The surface covered by the binder ran from a short helical stretch onto neighboring strands and loops, with hydrophobic side chains lying among charged ones. It belonged to the putative gamma-glutamylcyclotransferase CG2811 from Cecidomyiini, whose sequence here may be one domain of the protein.

Target: MLHTEMFLIFVYGTLKINQPNHYLMLDPANGASRFIRNGTTDDKYPMVMGTRYNIPFLVDLKDVGLNINGEIYEVDEQMLARLDEFEGHPHYYLRKQIAVKSDDGKQYLCWTYLLTKYPEDFLKDRVFLASYENNAEFPYIKPSDRPSNGPKPSEDLDYRP

Starting design: MERALRAIQRKIRALGRAAEEYKNDPLMRREIEAYRNHLEALAERLREAMGDPRERRRFRRAIRRTMRLLRETARELEAFMRARRAKKQ

The two are predicted to dock like this:
């Protein structure tokens, strides 16, 4: 089959360029992807750092938080399936389509991974972010670097430093 | 794989020249630089893969698809730049 269905995806966290998991987007064994544009979500969403692993979460609570900055990619079905596996969709994150606008005002409807199941007080006293960057003071901890006897991210949403 | 890397490197240089052409248009310059940065990341990954026989085999299957997508991206960006230049004139 010469045609491959393509999907627009918005990435806001560790998959962005120069962030810890971007290598997944570059690996042809995962499928094909191409960068389209930088973008910002039309609606506000809470983006917070969570768990002892310093994971950025985009929370499925529209109109709370800030407009979120990120990157728009076009990916094939193989890459989308790999990203679903990496993000734990649909059991951990839920992939939903959201409106994203580029700096010149062009509109895109993009798939993105949202945290839809979280404790009632998850957002209490957390700093809402517009942009994510990994940093040396509170570094993202890759799955391979996590203790085998430590909690999974889904079990650690109540973590507070 | 060497041919693909050379094509990407040529495009990176062309985008550098385009960024200079649009140095007085911050929006356009930012867009061009974003594309260039992504191509540089891909070029680096391709260089690493060329140095590893296992990675070379894994890349071979998908490299043509990737290069086709990159050519389409380049055409879209060139059309965008052309339209913006005409509007400013």
């Amino acid at each position: 089959m010469l045609h491959t269905e393509m999907f627009l995806i918005f990435v806001y966290g560790t998959l962005k360029i120069n962030q810890p998991n971007h290598y997944l987007m570059l690996d042809p064994a995962n499928g094909a992807s191409r960068f389209i544009r930088n973008g910002t979500t039309d609606d506000k969403y809470p983006m917070v750092m969570g768990t002892r692993y310093n994971i950025p979460f985009l929370v499925d609570l529209k109109d709370v938080g800030l407009n979120i900055n990120g990157e728009i990619y076009e990916v094939d079905e193989q890459m989308l399936a790999r990203l679903d596996e990496f993000e734990g969709h649909p059991h951990y994150y839920l992939r939903k389509q959201i409106a994203v606008k580029s700096d010149d005002g062009k509109q895109y409807l993009c798939w993105t991974y949202l945290l839809t199941k979280y404790p009632e007080d998850f957002l209490k006293d957390r700093v809402f972010l517009a942009s994510y960057e990994n940093n040396a003071e509170f570094p993202y901890i890759k799955p391979s670097d996590r203790p085998s006897n430590g909690p999974k991210p889904s079990e650690d949403l109540d973590y507070r430093p | 794989m060497e041919r693909a890397l050379r094509a990407i490197q040529r495009k990176i240089r062309a985008l550098g020249r385009a960024a200079e052409e649009y140095k007085n248009d911050p929006l356009m310059r930012r867009e061009i630089e974003a594309y260039r940065n992504h191509l540089e990341a891909l070029a680096e990954r391709l260089r690493e893969a060329m140095g590893d026989p296992r990675e070379r085999r894994r890349f071979r299957r998908a490299i043509r698809r990737t290069m086709r997508l990159l050519r389409e991206t380049a055409r879209e960006l060139e059309a965008f730049m052309r339209a913006r230049r005409a509007k400013k004139q």

This 89-residue minibinder laid its second and third helices across the target's L26, P28, R34 and F35. All structures and shifts in binding described here came from computation, and none was checked by experiment.

## Design 1

Y35F, H38F and E76D together sent computed binding sharply down. In helix 2, losing the hydroxyl of Y35 removed a hydrogen bond to the backbone of target I36. F38 reached target H22 and L26 but gave up the histidine's contact with I17 and hydrogen bond to Y73. The binder's D76 still paired with target R34, so the lost hydrogen bonds were the likelier cause.

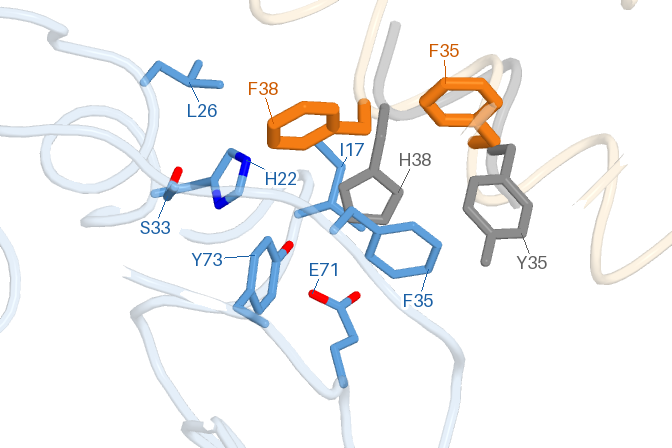
H38F and Y35F near target I17, F35 and Y73, with old side chains gray, new ones orange and target residues blue. Here and below, any dashes link polar atoms that lie close in one sampled model; a bond that most other predictions lack is treated as absent in the text.

## Design 2

The combination of Y35F, R65Y and E72V was strongly disfavored by the calculation. The binder could not be placed reliably, leaving its new contacts unknown. Y35F again removed the hydroxyl, while R65Y took away the charge that had paired helix 3 with target D76.

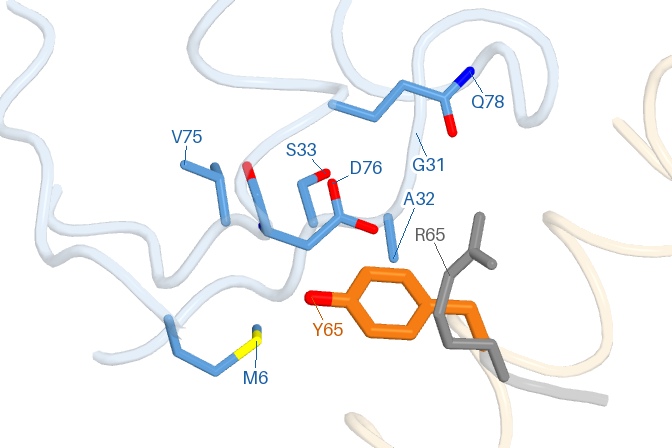
R65Y laid onto the earlier pose, near target A32 and D76.

## Design 3

With A34Q and L77M, the design was expected to be a stronger binder. Like the alanine, Q34 in helix 2 rested against target F35, but its longer, polar side chain also hydrogen-bonded to N38. Binder position 77 made no lasting contact either way. Nearby, the binder's R45 took over from R58 in pairing with target D27. The added hydrogen bond plausibly helped, though neither change was tested alone. Both were carried forward.

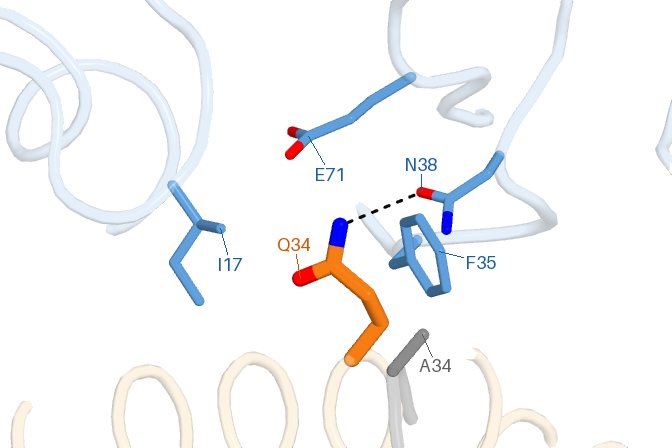
A34Q beside target F35 and N38.

## Design 4

R45E and E72Y were predicted to be very damaging, and no dependable pose emerged. The binder's R45 had lain along target L26 and P28 while pairing with D27, so a glutamate there would probably face repulsion. E72Y also removed the charge behind a salt bridge from helix 3 to target R34.

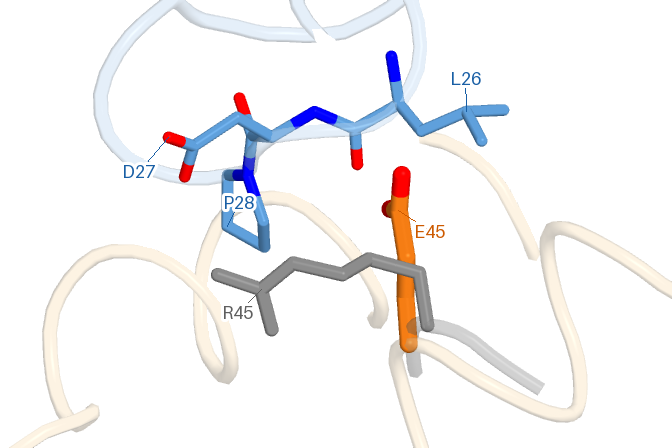
R45E laid onto the earlier pose, near target L26, D27 and P28.

## Design 5

Computed binding fell steeply with I63V and F80Y, both in helix 3. The smaller valine still touched target P28, and the tyrosine made fuller contact with target R37. These contacts did not explain the drop. Elsewhere, however, the binder's H38 lost its hold on target I17 and its hydrogen bond to Y73, which may have mattered more.

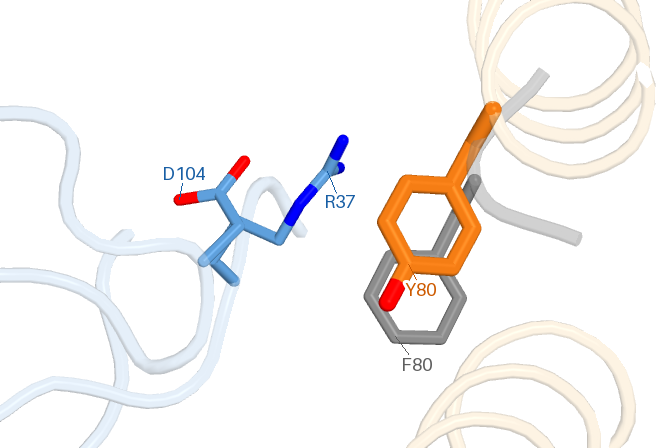
F80Y near target R37 and D104.

## Design 6

Q34S, H38F and A83E were expected to reduce affinity greatly. The binder's placement became uncertain. Serine was probably too short to reach target N38 as glutamine had, and phenylalanine could not hydrogen-bond to target Y73. The binder's A83 had sat outside the interface.

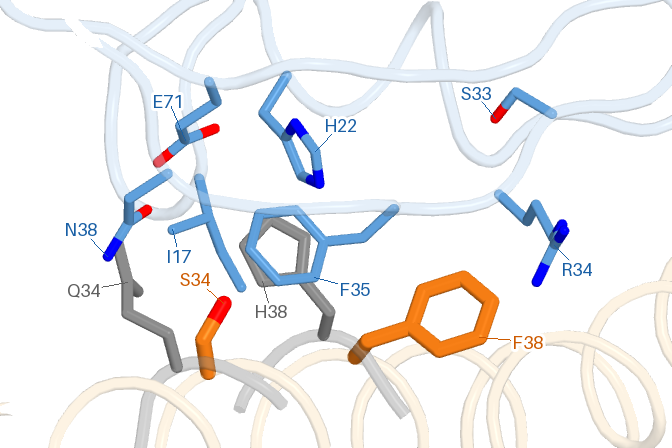
H38F and Q34S laid onto the earlier pose, near target I17, F35 and N38.

## Design 7

A design carrying R61Y, R65V and E72Y was expected to be a much weaker binder, and its position on the target was unresolved. Although R61 had no stable partner, the binder's R65 and E72 had formed salt bridges with target D76 and R34, respectively. Neutral replacements could not keep those pairings, a possible reason for the loss.

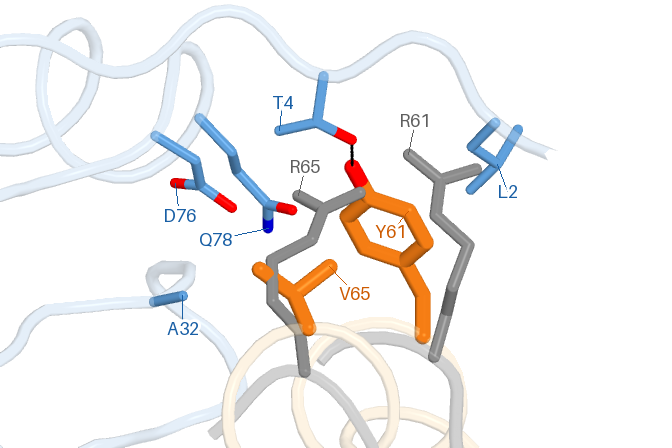
R65V and R61Y near target T4, A32 and D76.

## Design 8

F59Y, T73G and E76D, all in helix 3, raised computed binding. Y59 covered target P28 and A29 as phenylalanine had, and G73 only grazed target R34. The shorter D76 formed a salt bridge with R34, while the binder's E72 lost its own. That exchange may have helped, but E76D had also appeared in the disfavored design 1, and no single change could be credited. All three were added to the best design so far.

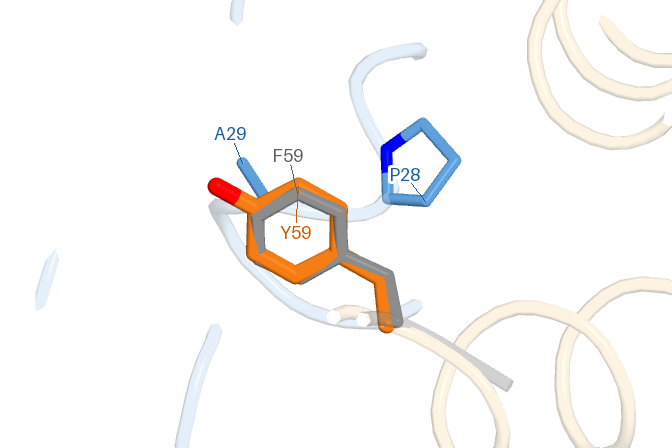
F59Y beside target P28 and A29.

## Design 9

The calculation heavily disfavored R45V, E48G and A49V in helix 2. V45 kept contact with target L26 but neither reached P28 nor paired with D27. As in design 4, this suggested a need for a long, positive side chain. V49 merely brushed target P28, and G48, though away from the target, may have loosened the helix.

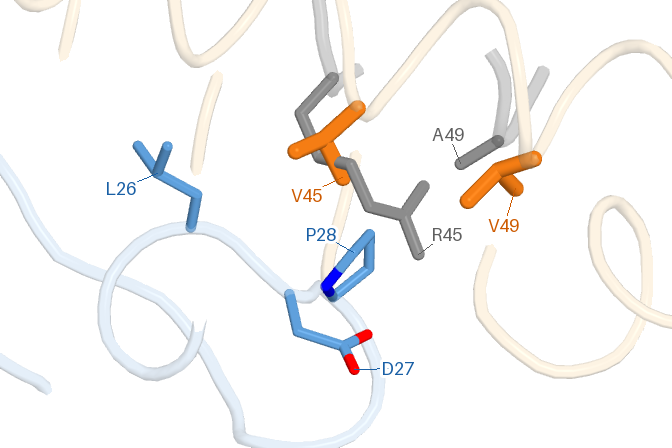
R45V and A49V near target L26, D27 and P28.

## Design 10

H38F with A83E was predicted to be highly damaging. The phenylalanine touched more of the target, including H22, L26 and R34, yet again lost I17 and the hydrogen bond to Y73. The binder's E83 paired with target K106 but also approached the like-charged D104. Broader contact apparently did not replace a well-matched polar interaction.

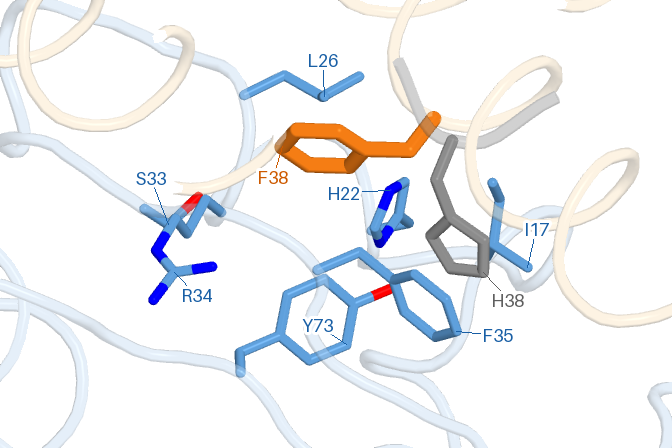
H38F among target I17, H22, L26, F35 and Y73.

## Design 11

Y35S, L42I and R68S were expected to reduce affinity. In the best design so far, the binder's Y35 hydrogen-bonded to target R37, whereas the short serine only skimmed target F35 and I36. I42 preserved the contact with target L26, and binder position 68 stayed clear of the interface. Taken with the Y35F designs, this hinted that both the tyrosine's reach and its hydroxyl mattered.

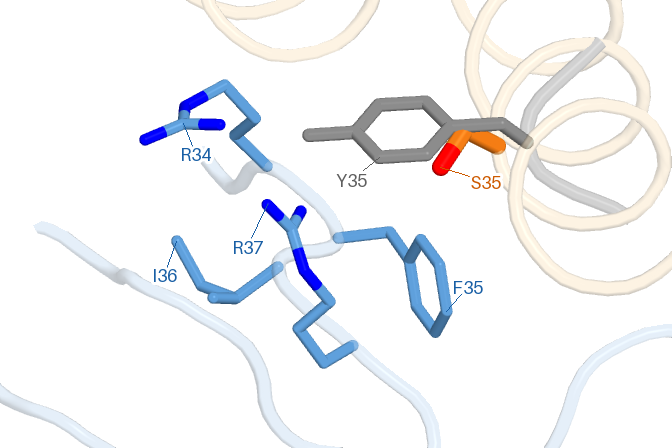
Y35S near target F35, I36 and R37.

## Design 12

Computed binding went far down with K11A, A62S and L69F. The binder's K11, in helix 1, had no persistent target contact. In helix 3, S62 hydrogen-bonded to the backbone of target P28 but lost G31. F69 retained the leucine's contacts with target M6, A32, S33 and R34 and added V75. The larger side chains may have shifted the helices, since the binder's R45 and I63 both came off target P28.

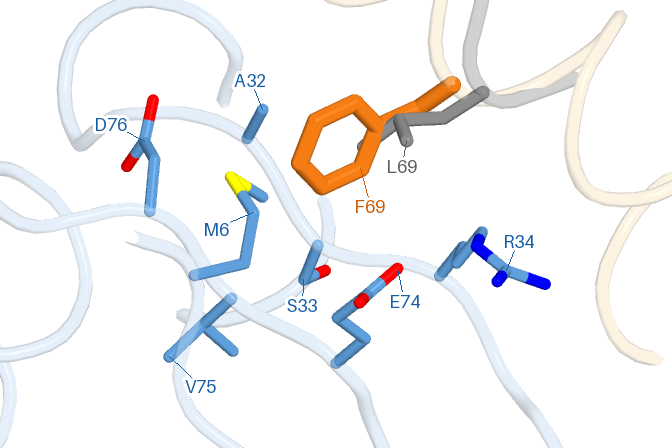
L69F among target M6, A32, S33, R34 and V75.

## Design 13

A41G, E55D and A62S gave what was expected to be a far weaker binder. Glycine removed the methyl group that had met target L26. D55 no longer crowded the like-charged target D27, and S62 again bonded to the backbone of target P28, this time keeping G31. These apparent gains may have been outweighed by poorer fit along helix 2, where Y35 and H38 lost their hydrogen bonds to the target.

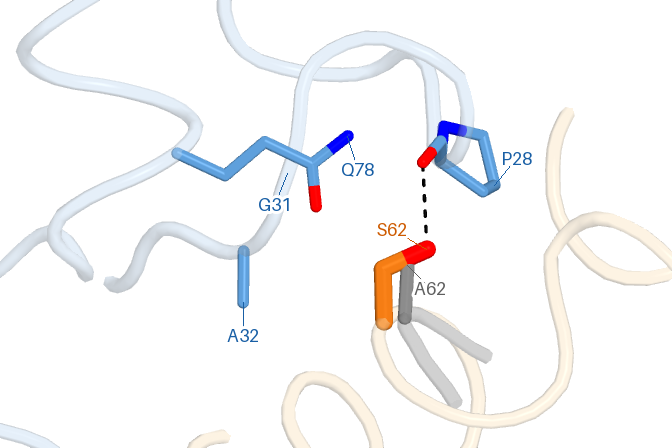
A62S beside target P28 and G31.

## Design 14

H38Y, G73S and D76E were strongly disfavored by the calculation, which found no trustworthy binding arrangement. Tyrosine can hydrogen-bond, but like phenylalanine it may have been too large for the histidine's place among target I17, F35 and Y73. D76E also lengthened the binder side chain that had paired with target R34.

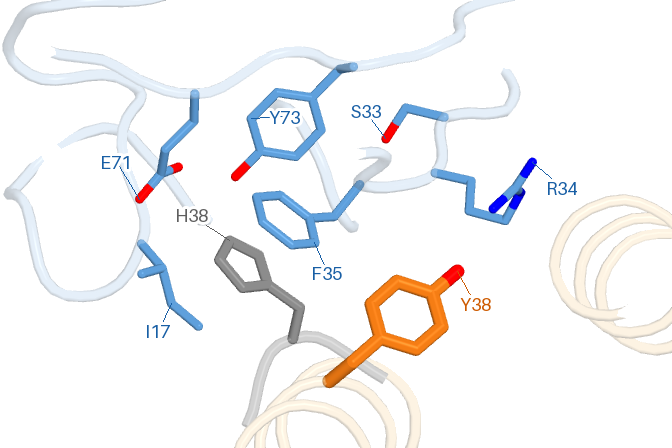
H38Y laid onto the earlier pose, near target I17, F35 and Y73.

## Design 15

A49V and T66Q lowered computed binding. V49 settled against target P28, and Q66 in helix 3 touched target A32 and hydrogen-bonded to the backbone of S33. These gains left the result unexplained, although the binder's Y35 lost its bond to target R37 and R45 slipped off P28.

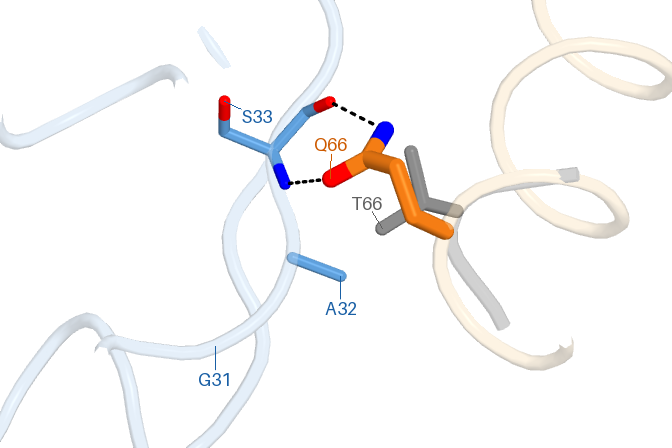
T66Q near target G31, A32 and S33.

## What the predictions favor

Design 8 was the best overall, combining A34Q, L77M, F59Y, T73G and E76D. It was predicted to bind far more strongly than the start, with a confidently modelled interface.

Final design: MERALRAIQRKIRALGRAAEEYKNDPLMRREIEQYRNHLEALAERLREAMGDPRERRRYRRAIRRTMRLLREGARDMEAFMRARRAKKQ

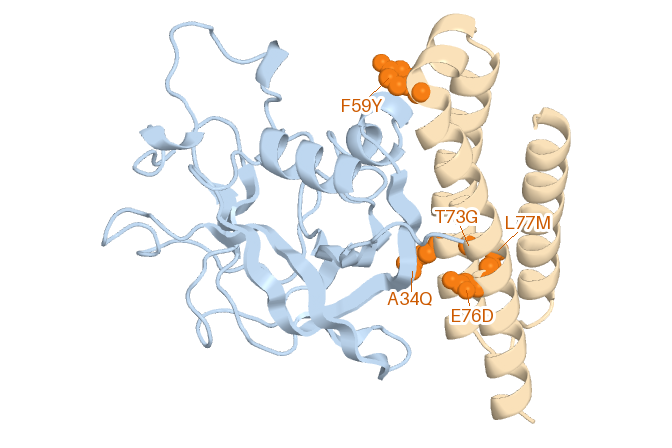
The final complex, with the target pale blue, the binder pale orange and side chains differing from the start as orange spheres.

Because changes came in groups, the preferences at single positions remained inferences. On helix 2, the predictions favored a compact, polar ring at binder position 38, where histidine fitted among target I17, F35 and Y73 and hydrogen-bonded to the last. They also favored tyrosine at 35 to reach target R37, hydrophobic A41 and L42 over target L26, and arginine at 45 to span P28 and pair with D27. Q34 arrived with an improvement but was not a firm contact in the final model.

On helix 3, they favored Y59, a small A62 and I63 around target P28, with leucine at 69 against target M6 and the strand from A32 to R34. Complementary charges completed the interface, with binder R65 facing target D76 and binder D76 facing target R34.

The calculations argued against larger rings at binder position 38, losing the positive charge at 45 or 65, replacing Y35, and serine at 62. Above all, they disfavored new contacts that came at the expense of established hydrogen bonds and salt bridges.